# Shaping an antibody interface against a HicA family toxin

The target is a HicA family toxin from a type II toxin-antitoxin system: MPSVPVISGQKALRTFTRAGWVYTRRHGSHMILTKPGMNTTLSIPDHKELDTGTLRSLIRKSGLTVEEFINLIY

The starting binder is an antibody Fv: VH: EVQLVQSGAEVKKPGASVKVSCKASGYTFTSAQIHWVRQAPGQGLEWIGYIQPQFSFTTYRRKFQGRVTMTADTSTSTVYMELSSLRSEDTAVYYCARAGISNLPLDYWGQGTLVTVSS VL: DVQVTQSPSSLSASVGDRVTITCRSSQSLLLRNGKNLLSWYLHKPGKAPQLLIYEASTRASGVPDRFSGSGSGTDFTLTISSLQPEDFATYYCQQYYLQPWTFGQGTKVEIK

Folding the sequences together gives this model.
């Protein structure tokens, strides 16, 4: 079971865009992403370090496993 | 009616750069992505990357990283793709295509721009 | 990267024939909500590609009923129930589940 990584909001944004999510708008400190075929949106806090619980929830909402998410990080 | 109209054919020498334009009309330009896809002679389709014009947010396929730059001019509803350090293998028809309206993938395509790289 | 592979590479058919083209993905394209992020395009020389099918089975606007898509996960099929003269073209499947977006190598449908 791979651990959820410790990364910034901006790096998470880039990782989710590689998974087909699109940055469509900003709401306060949150970057809002949508993906073709999905009704769910992702709301990524633009923080230097994302809370790992928050990132785990985003990964789950995106339909990725943690392993799939880690493999998309650059 | 949605239209993507591309700039005309280009002939370039190896090592040069090319900048292809794609003018969008018939929809809200900032509401969708513009992707670029190319087809070399006798080959299939190859995805290059995209730009979300609202934020000039770009993503490029790794093999093009460092050689491709996509920009958007919202005042003219035009996207540009610039490819530098051209090689003969970059000879291809380059297409722009819209994505992200109503959860659709590449639903409207430009007419294509032939870029020929020859010595 | 996700690879998608088409079969056959080419085929010969007559007007009125039923044509079947397959596309196999190196990993599942199925979302938890049941949608498959696989599209099909028609491409004729000198023209832009045209979207036929998205989400594996949904016809794009204006696409005739003779075109249908099926399959789920890793195995997908495009079917043309009764081939028309305008259907002689190259067909591409494309996955949009992960970046980079990738296309099959194409299937050329030629007049017999």
């Amino acid at each position: 079971m791979p651990s959820v990584p410790v990364i910034s909001g901006q790096k998470a944004l880039r990782t989710f865009t590689r998974a087909g999510w699109v940055y469509t708008r900003r709401h306060g400190s949150h970057m809002i992403l949508t993906k073709p075929g999905m009704n769910t949106t992702l709301s990524i806090p633009d923080h230097k370090e994302l809370d790992t619980g928050t990132l785990r929830s985003l990964i789950r909402k995106s339909g990725l496993t943690v392993e799939e998410f880690i493999n998309l990080i650059y | 009616e949605v239209q993507l109209v591309q700039s005309g054919a280009e002939v370039k020498k190896p090592g040069a750069s090319v900048k292809v334009s794609c003018k969008a009309s018939g929809y809200t330009f900032t509401s969708a992505q513009i992707h670029w896809v190319r087809q070399a002679p006798g080959q299939g389709l190859e995805w290059i990357g995209y730009i979300q014009p609202q934020f000039s947010f770009t993503t490029y396929r790794r093999k093009f990283q460092g050689r491709v730059t996509m920009t958007a001019d919202t005042s003219t509803s035009t996207v540009y793709m610039e490819l530098s350090s051209l090689r003969s293998e970059d000879t291809a028809v380059y297409y722009c295509a819209r994505a992200g309206i109503s959860n659709l993938p590449l639903d409207y395509w430009g007419q294509g721009t032939l870029v020929t790289v020859s010595s | 990267d996700v690879q998608v592979t088409q079969s056959p590479s080419s085929l010969s058919a007559s007007v009125g024939d039923r044509v079947t083209i397959t596309c196999r993905s190196s990993q599942s394209l199925l979302l938890r909500n049941g949608k498959n992020l696989l599209s099909w395009y028609l491409h004729k020389p000198g023209k832009a590609p045209q979207l036929l099918i998205y989400e594996a089975s949904t016809r794009a606007s204006g696409v005739p009923d003779r075109f249908s898509g099926s399959g789920s996960g890793t195995d997908f099929t495009l079917t043309i129930s009764s081939l028309q003269p305008e259907d002689f073209a190259t067909y591409y499947c494309q996955q949009y589940y992960l970046q980079p977006w990738t296309f099959g190598q194409g299937t050329k449908v030629e007049i017999k």

Numbering is sequential along each chain, and binder residues are labelled heavy or light. The site spans a target helix (Leu13 to Ala19), a strand (Val22 to Arg25) and a loop (Lys35 to Asn39). Heavy CDR-H2 lies against the helix and strand, light CDR-L1 meets the loop, and light CDR-L3 reaches both helix and loop. Every structure and outcome here is predicted, not measured.

## CDR-H2 and its light-chain partners

The first mutant combines heavy F55P and S102K. Heavy Phe55 rests on target Tyr23 and Arg25, while heavy Ser102 has no stable contact. The pair likely favors complex formation strongly, and both changes are kept. Heavy Pro55 adds target Thr24 to the old contacts, heavy Gln52 gains a hydrogen bond to the target Tyr23 backbone, and light Tyr97 loses its bond to target Lys35. Heavy Lys102 remains unengaged. Compact, rigid proline may seat the loop better on the strand, although neither change is tested alone.

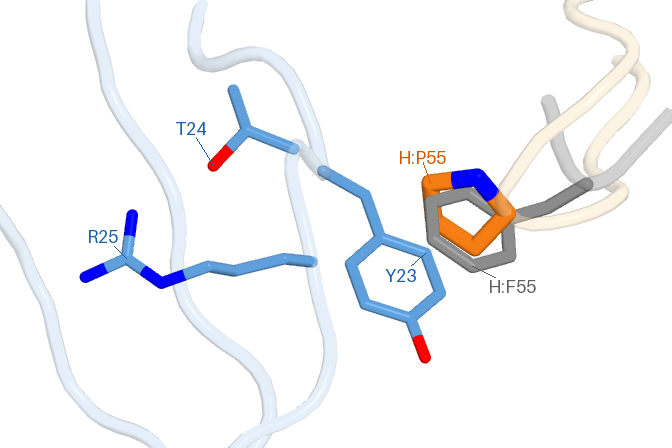
Heavy F55P beside target Tyr23, Thr24 and Arg25, with the old side chain gray, the new one orange and the target blue. Here and below, any dashes link polar atoms that lie close in one sampled model; a bond that most other predictions lack is treated as absent in the text.

Heavy Y50W enlarges a tyrosine that grazes target Thr17 and Trp21. Its predicted effect is to weaken binding greatly relative to the best design so far. The tryptophan finds no lasting target contact, so its larger ring may fit this space poorly.

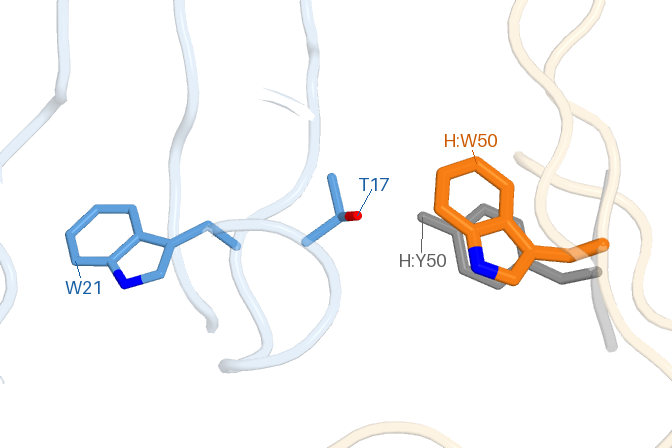
Heavy Y50W with target Thr17 and Trp21.

Next come heavy F57T with light L37I and L98I. Heavy Phe57 lies against target Leu13, Arg14, Thr17 and Tyr23; light Leu37 brushes target Lys35 and Pro36; light Leu98 meets target Ala19 and Leu72. Where these changes are made, predicted affinity falls steeply. No reliable complex emerges. Losing a ring that bridges helix and strand is a plausible cause, but the isoleucines may contribute.

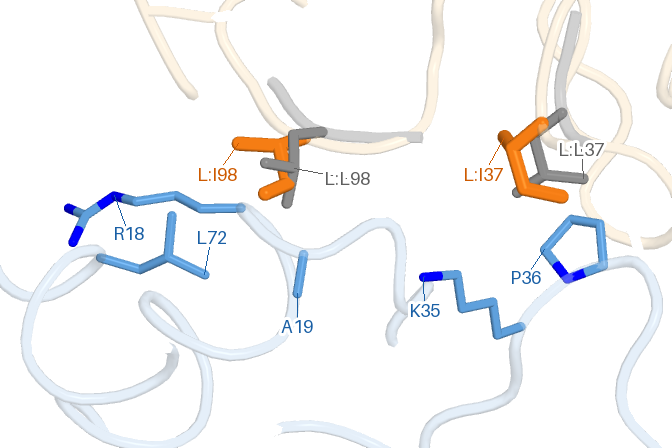
Light L98I and L37I with target Arg18, Ala19, Lys35, Pro36 and Leu72.

Another mutant joins heavy P55W to light N33W and Q99Y. Heavy Pro55 sits on the strand, light Asn33 hydrogen-bonds to the target Gly37 backbone, and light Gln99 bonds to the backbones of target Thr17 and Arg18. Introducing these aromatics sharply decreases modelled affinity. The binder's placement becomes uncertain, perhaps because the rings crowd close backbone contacts.

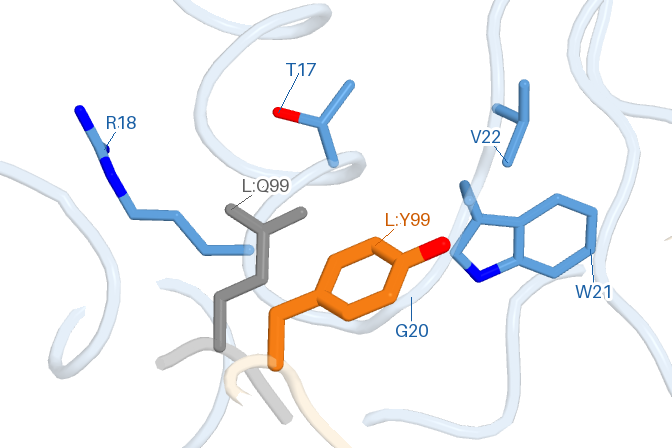
Light Q99Y with target Thr17, Arg18, Gly20, Trp21 and Val22.

Heavy F57E and light L31V replace the bridging phenylalanine and a leucine resting on target Met38. With this pair, predicted binding gets much worse. There is no dependable structure to inspect, but a carboxylate would be costly to bury beside target Leu13 and Tyr23.

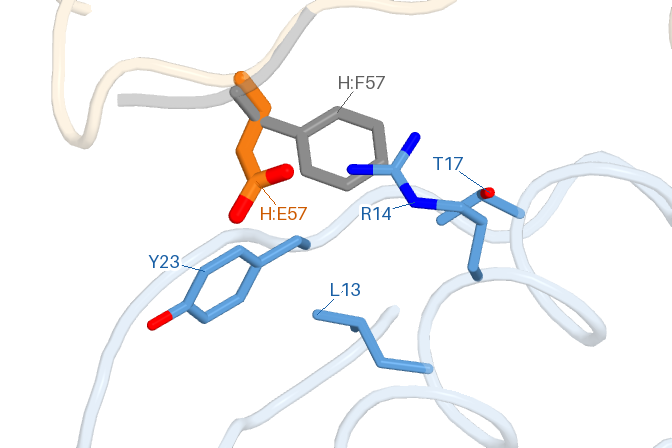
Heavy F57E, overlaid on the earlier design's pose, with target Leu13, Arg14, Thr17 and Tyr23.

Heavy Q52Y and light E55Q alter the glutamine bonded to target Tyr23 and a glutamate that skims target Gly37. The computed verdict is strongly unfavorable. The binding mode is unresolved; a rigid tyrosine may be unable to reproduce glutamine's hydrogen bond.

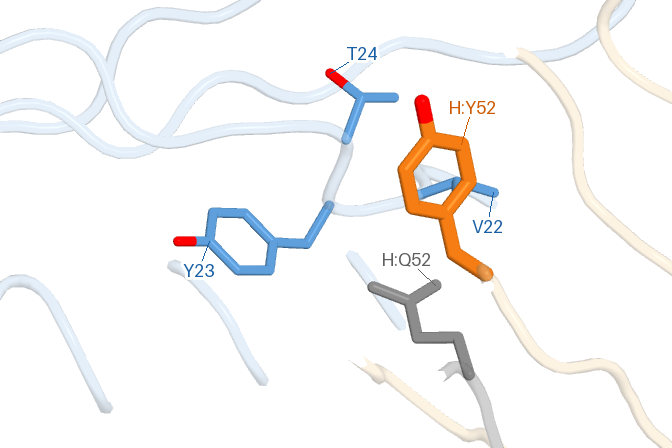
Heavy Q52Y with target Val22, Tyr23 and Thr24.

## CDR-L1 and the target loop

Light L31T puts a small polar side chain in place of the leucine on target Met38. It likely favors complex formation and joins the best design so far. Light Thr31 nestles against target Gly37 and hydrogen-bonds to its backbone, while light Asn33 gives up such a bond. Light Arg32 now reaches target Met38, and the light Tyr97 backbone regains its bond to target Lys35. Glycine leaves its backbone accessible, which probably suits a short hydroxyl-bearing partner.

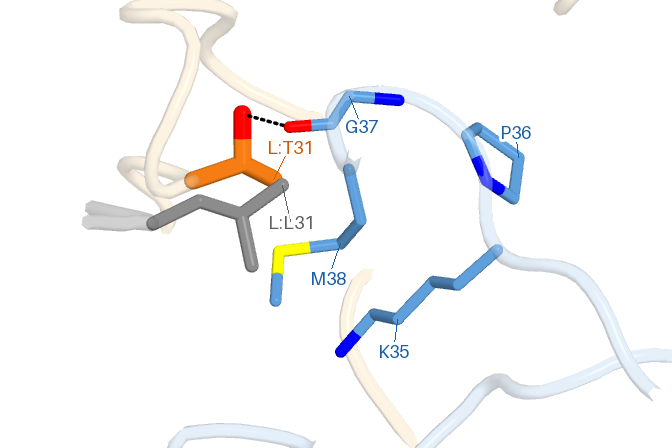
Light L31T with target Lys35, Pro36, Gly37 and Met38.

Light N33Q lengthens an asparagine that contacts target Gly37, Met38 and Asn39, bonding backbone to backbone with the glycine and also bonding to the asparagine. What this does to binding, in the prediction, is weaken it. Glutamine keeps everything except the backbone bond, suggesting that its extra methylene nudges the two main chains apart.

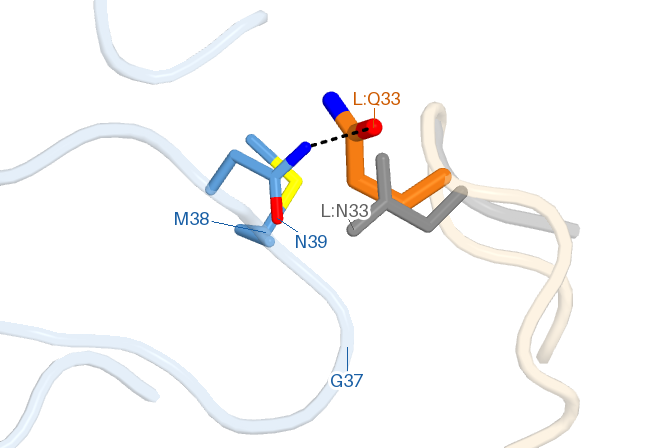
Light N33Q with target Gly37, Met38 and Asn39.

## The heavy chain along the strand

Heavy Y50V shrinks the tyrosine lying near target Thr17 and Trp21. Where valine stands in, expected affinity drops steeply, and no convincing complex forms. Because tryptophan also fares badly, tyrosine may support the binder's own loops; its faint target contacts do not explain the loss.

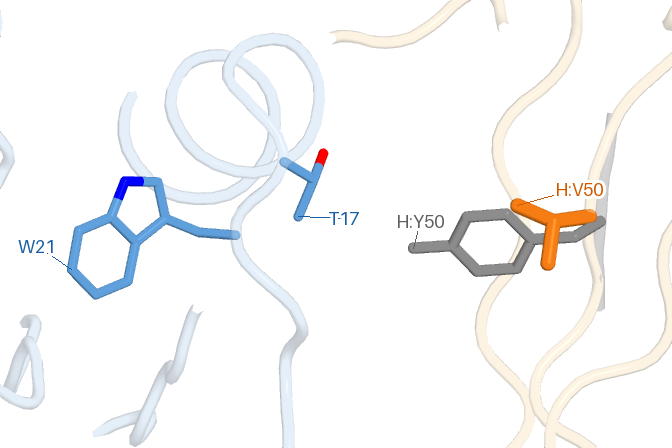
Heavy Y50V, overlaid on the earlier design's pose, with target Thr17 and Trp21.

Heavy Q33S and Q52M replace two glutamines, one grazing target Val22 and the other bonded to target Tyr23. Introducing them greatly decreases predicted affinity. Serine has no stable contact, and methionine only brushes target Tyr23 and Thr24. Heavy Asn103 and light Tyr96 gain contacts with the target loop, but light Thr31 and Arg32 lose their hold on it. Removing the strand hydrogen bond may let the interface shift.

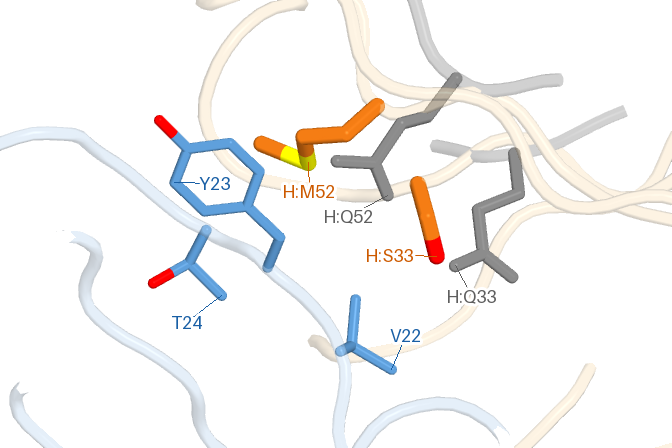
Heavy Q52M and Q33S with target Val22, Tyr23 and Thr24.

## CDR-H2 and CDR-L1 across the site

Heavy F57D accompanies light R32G. The phenylalanine spans helix and strand, while the arginine touches target Met38 and bonds to the target Lys61 backbone. Here modelled binding gets far worse, with no trustworthy placement. Buried charge, a more flexible CDR-L1, or both could be responsible.

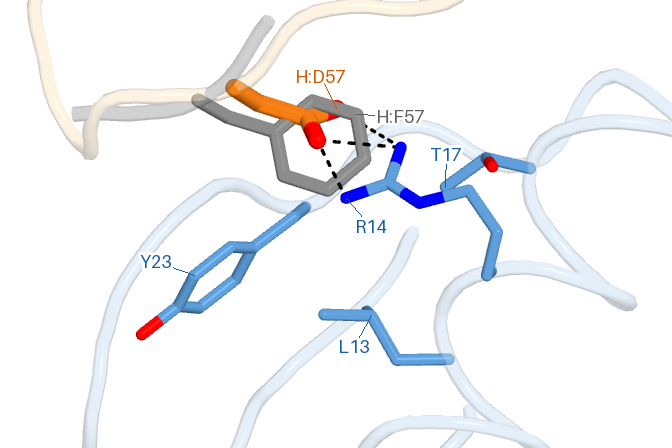
Heavy F57D with target Leu13, Arg14, Thr17 and Tyr23.

Heavy T58D and I101L come with light R32D, replacing that same arginine. Heavy Thr58 bonds through its backbone to target Arg14, and heavy Ile101 makes no persistent contact. The predicted verdict is favorable, and all three changes are carried forward. Heavy Asp58 retains the backbone bond, and heavy Leu101 remains unengaged. Light Asp32 keeps the target Met38 contact but lacks the Lys61 bond, while light Asn33 regains a bond to target Gly37. Added negative charge may complement target Arg14 and Lys61, though no salt bridge is seen and no single change can take the credit.

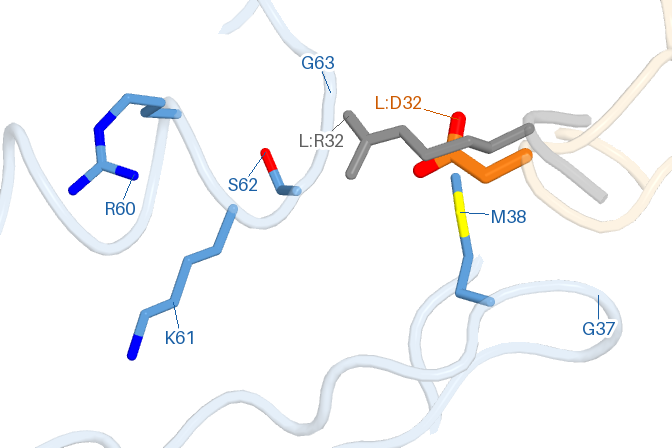
Light R32D with target Gly37, Met38, Arg60 and Lys61.

Heavy Q52E, P55F and F57Y together alter the strand hydrogen bond, the neighboring proline and the bridging ring. They likely disfavor complex formation strongly. No pose is reliable. Glutamate cannot donate a side-chain hydrogen bond as glutamine can, and restoring phenylalanine may undo the fit against the strand.

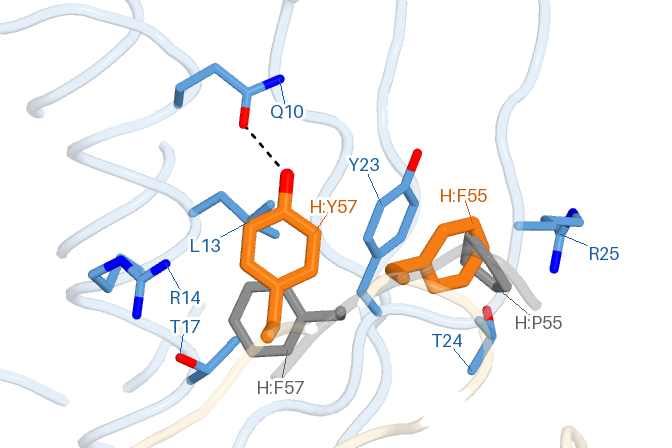
Heavy F57Y and P55F with target Leu13, Arg14, Thr17, Tyr23, Thr24 and Arg25.

Light T31M replaces the threonine bonded to target Gly37. Its computed effect is to weaken binding greatly. Methionine settles against target Lys35 instead, and light Asp32, Asn33 and Lys35 each lose a contact with the target loop. As with leucine, a longer nonpolar side chain appears less suited here than threonine.

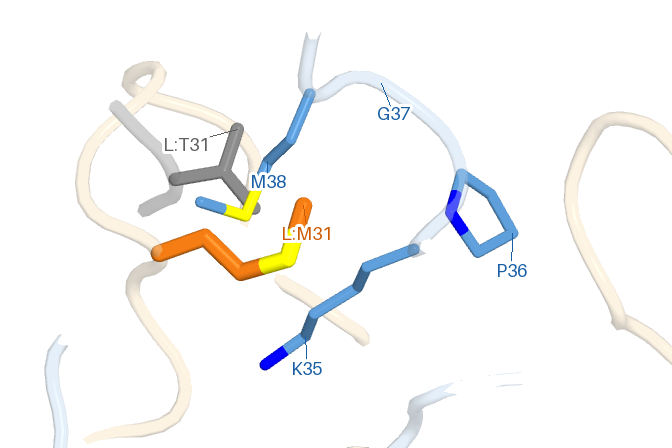
Light T31M with target Lys35, Pro36, Gly37 and Met38.

Heavy P55W, S56V and F57L change the proline on the strand, a serine skimming target Tyr23, and the bridging phenylalanine. Where all three are made, predicted affinity plunges. The complex is poorly defined; tryptophan may crowd the strand while leucine covers less surface than the ring.

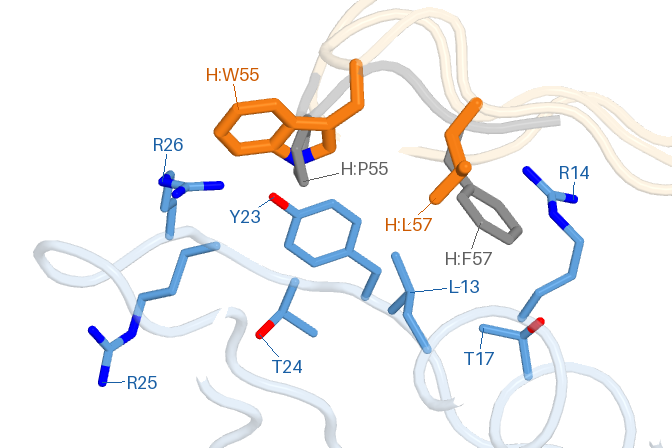
Heavy F57L and P55W, overlaid on the earlier design's pose, with target Leu13, Arg14, Thr17 and Tyr23 to Arg26.

Heavy F57Y alone adds a hydroxyl to the ring touching target Leu13, Arg14, Thr17 and Tyr23. Introducing it leaves predicted affinity about unchanged, so phenylalanine stays. Tyrosine preserves those contacts and hydrogen-bonds to target Thr17, perhaps just repaying the cost of taking its hydroxyl out of water. This points to heavy Q52E, P55F or both as the trouble in the earlier triple mutant.

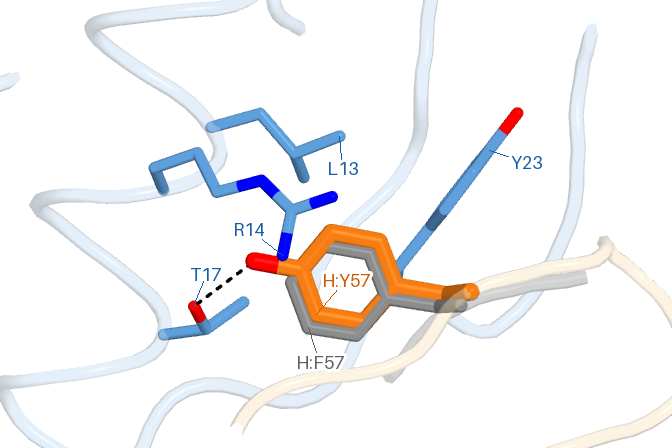
Heavy F57Y with target Leu13, Arg14, Thr17 and Tyr23.

Heavy Y50I and D58W are combined with light D32M. The old residues respectively graze target Thr17 and Trp21, bond to target Arg14, and touch target Met38. With this mutant, expected binding gets much worse. Isoleucine has no stable contact, while the other two positions keep theirs, so contacts explain little. Losing the tyrosine or the two negative charges could account for it.

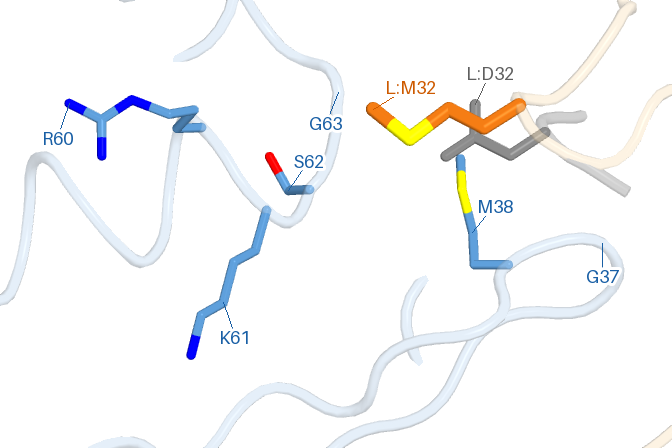
Light D32M with target Gly37, Met38, Arg60 and Lys61.

## The whole interface

The best design overall carries heavy F55P, T58D, I101L and S102K with light L31T and R32D. It is predicted to bind far better than the starting antibody, through a confidently modelled interface.

Its sequence is: VH: EVQLVQSGAEVKKPGASVKVSCKASGYTFTSAQIHWVRQAPGQGLEWIGYIQPQPSFDTYRRKFQGRVTMTADTSTSTVYMELSSLRSEDTAVYYCARAGLKNLPLDYWGQGTLVTVSS VL: DVQVTQSPSSLSASVGDRVTITCRSSQSLLTDNGKNLLSWYLHKPGKAPQLLIYEASTRASGVPDRFSGSGSGTDFTLTISSLQPEDFATYYCQQYYLQPWTFGQGTKVEIK

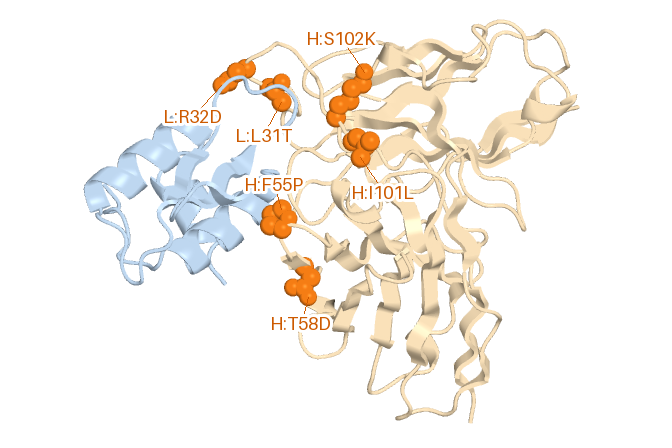
The final complex, with the target pale blue, the binder pale orange and side chains that differ from the start as orange spheres.

Against the target helix and strand, the predictions favor phenylalanine or tyrosine at heavy 57 and tyrosine at heavy 50. Combined changes also support compact proline at heavy 55 and hydrogen-bonding glutamine at heavy 52. Light Leu98 and Gln99 complete the hold on the helix with nonpolar contact and bonds to its backbone.

Around target Gly37, the predictions favor short polar side chains, namely threonine at light 31 and asparagine at light 33. Aspartates at heavy 58 and light 32 appear to suit this basic surface, though their separate contributions are unknown. The models discourage lengthening light 31 or 33 and replacing heavy Tyr50. Less directly, they warn against small or acidic residues at heavy 57, bulky rings at heavy 55, and losing the amide at heavy 52.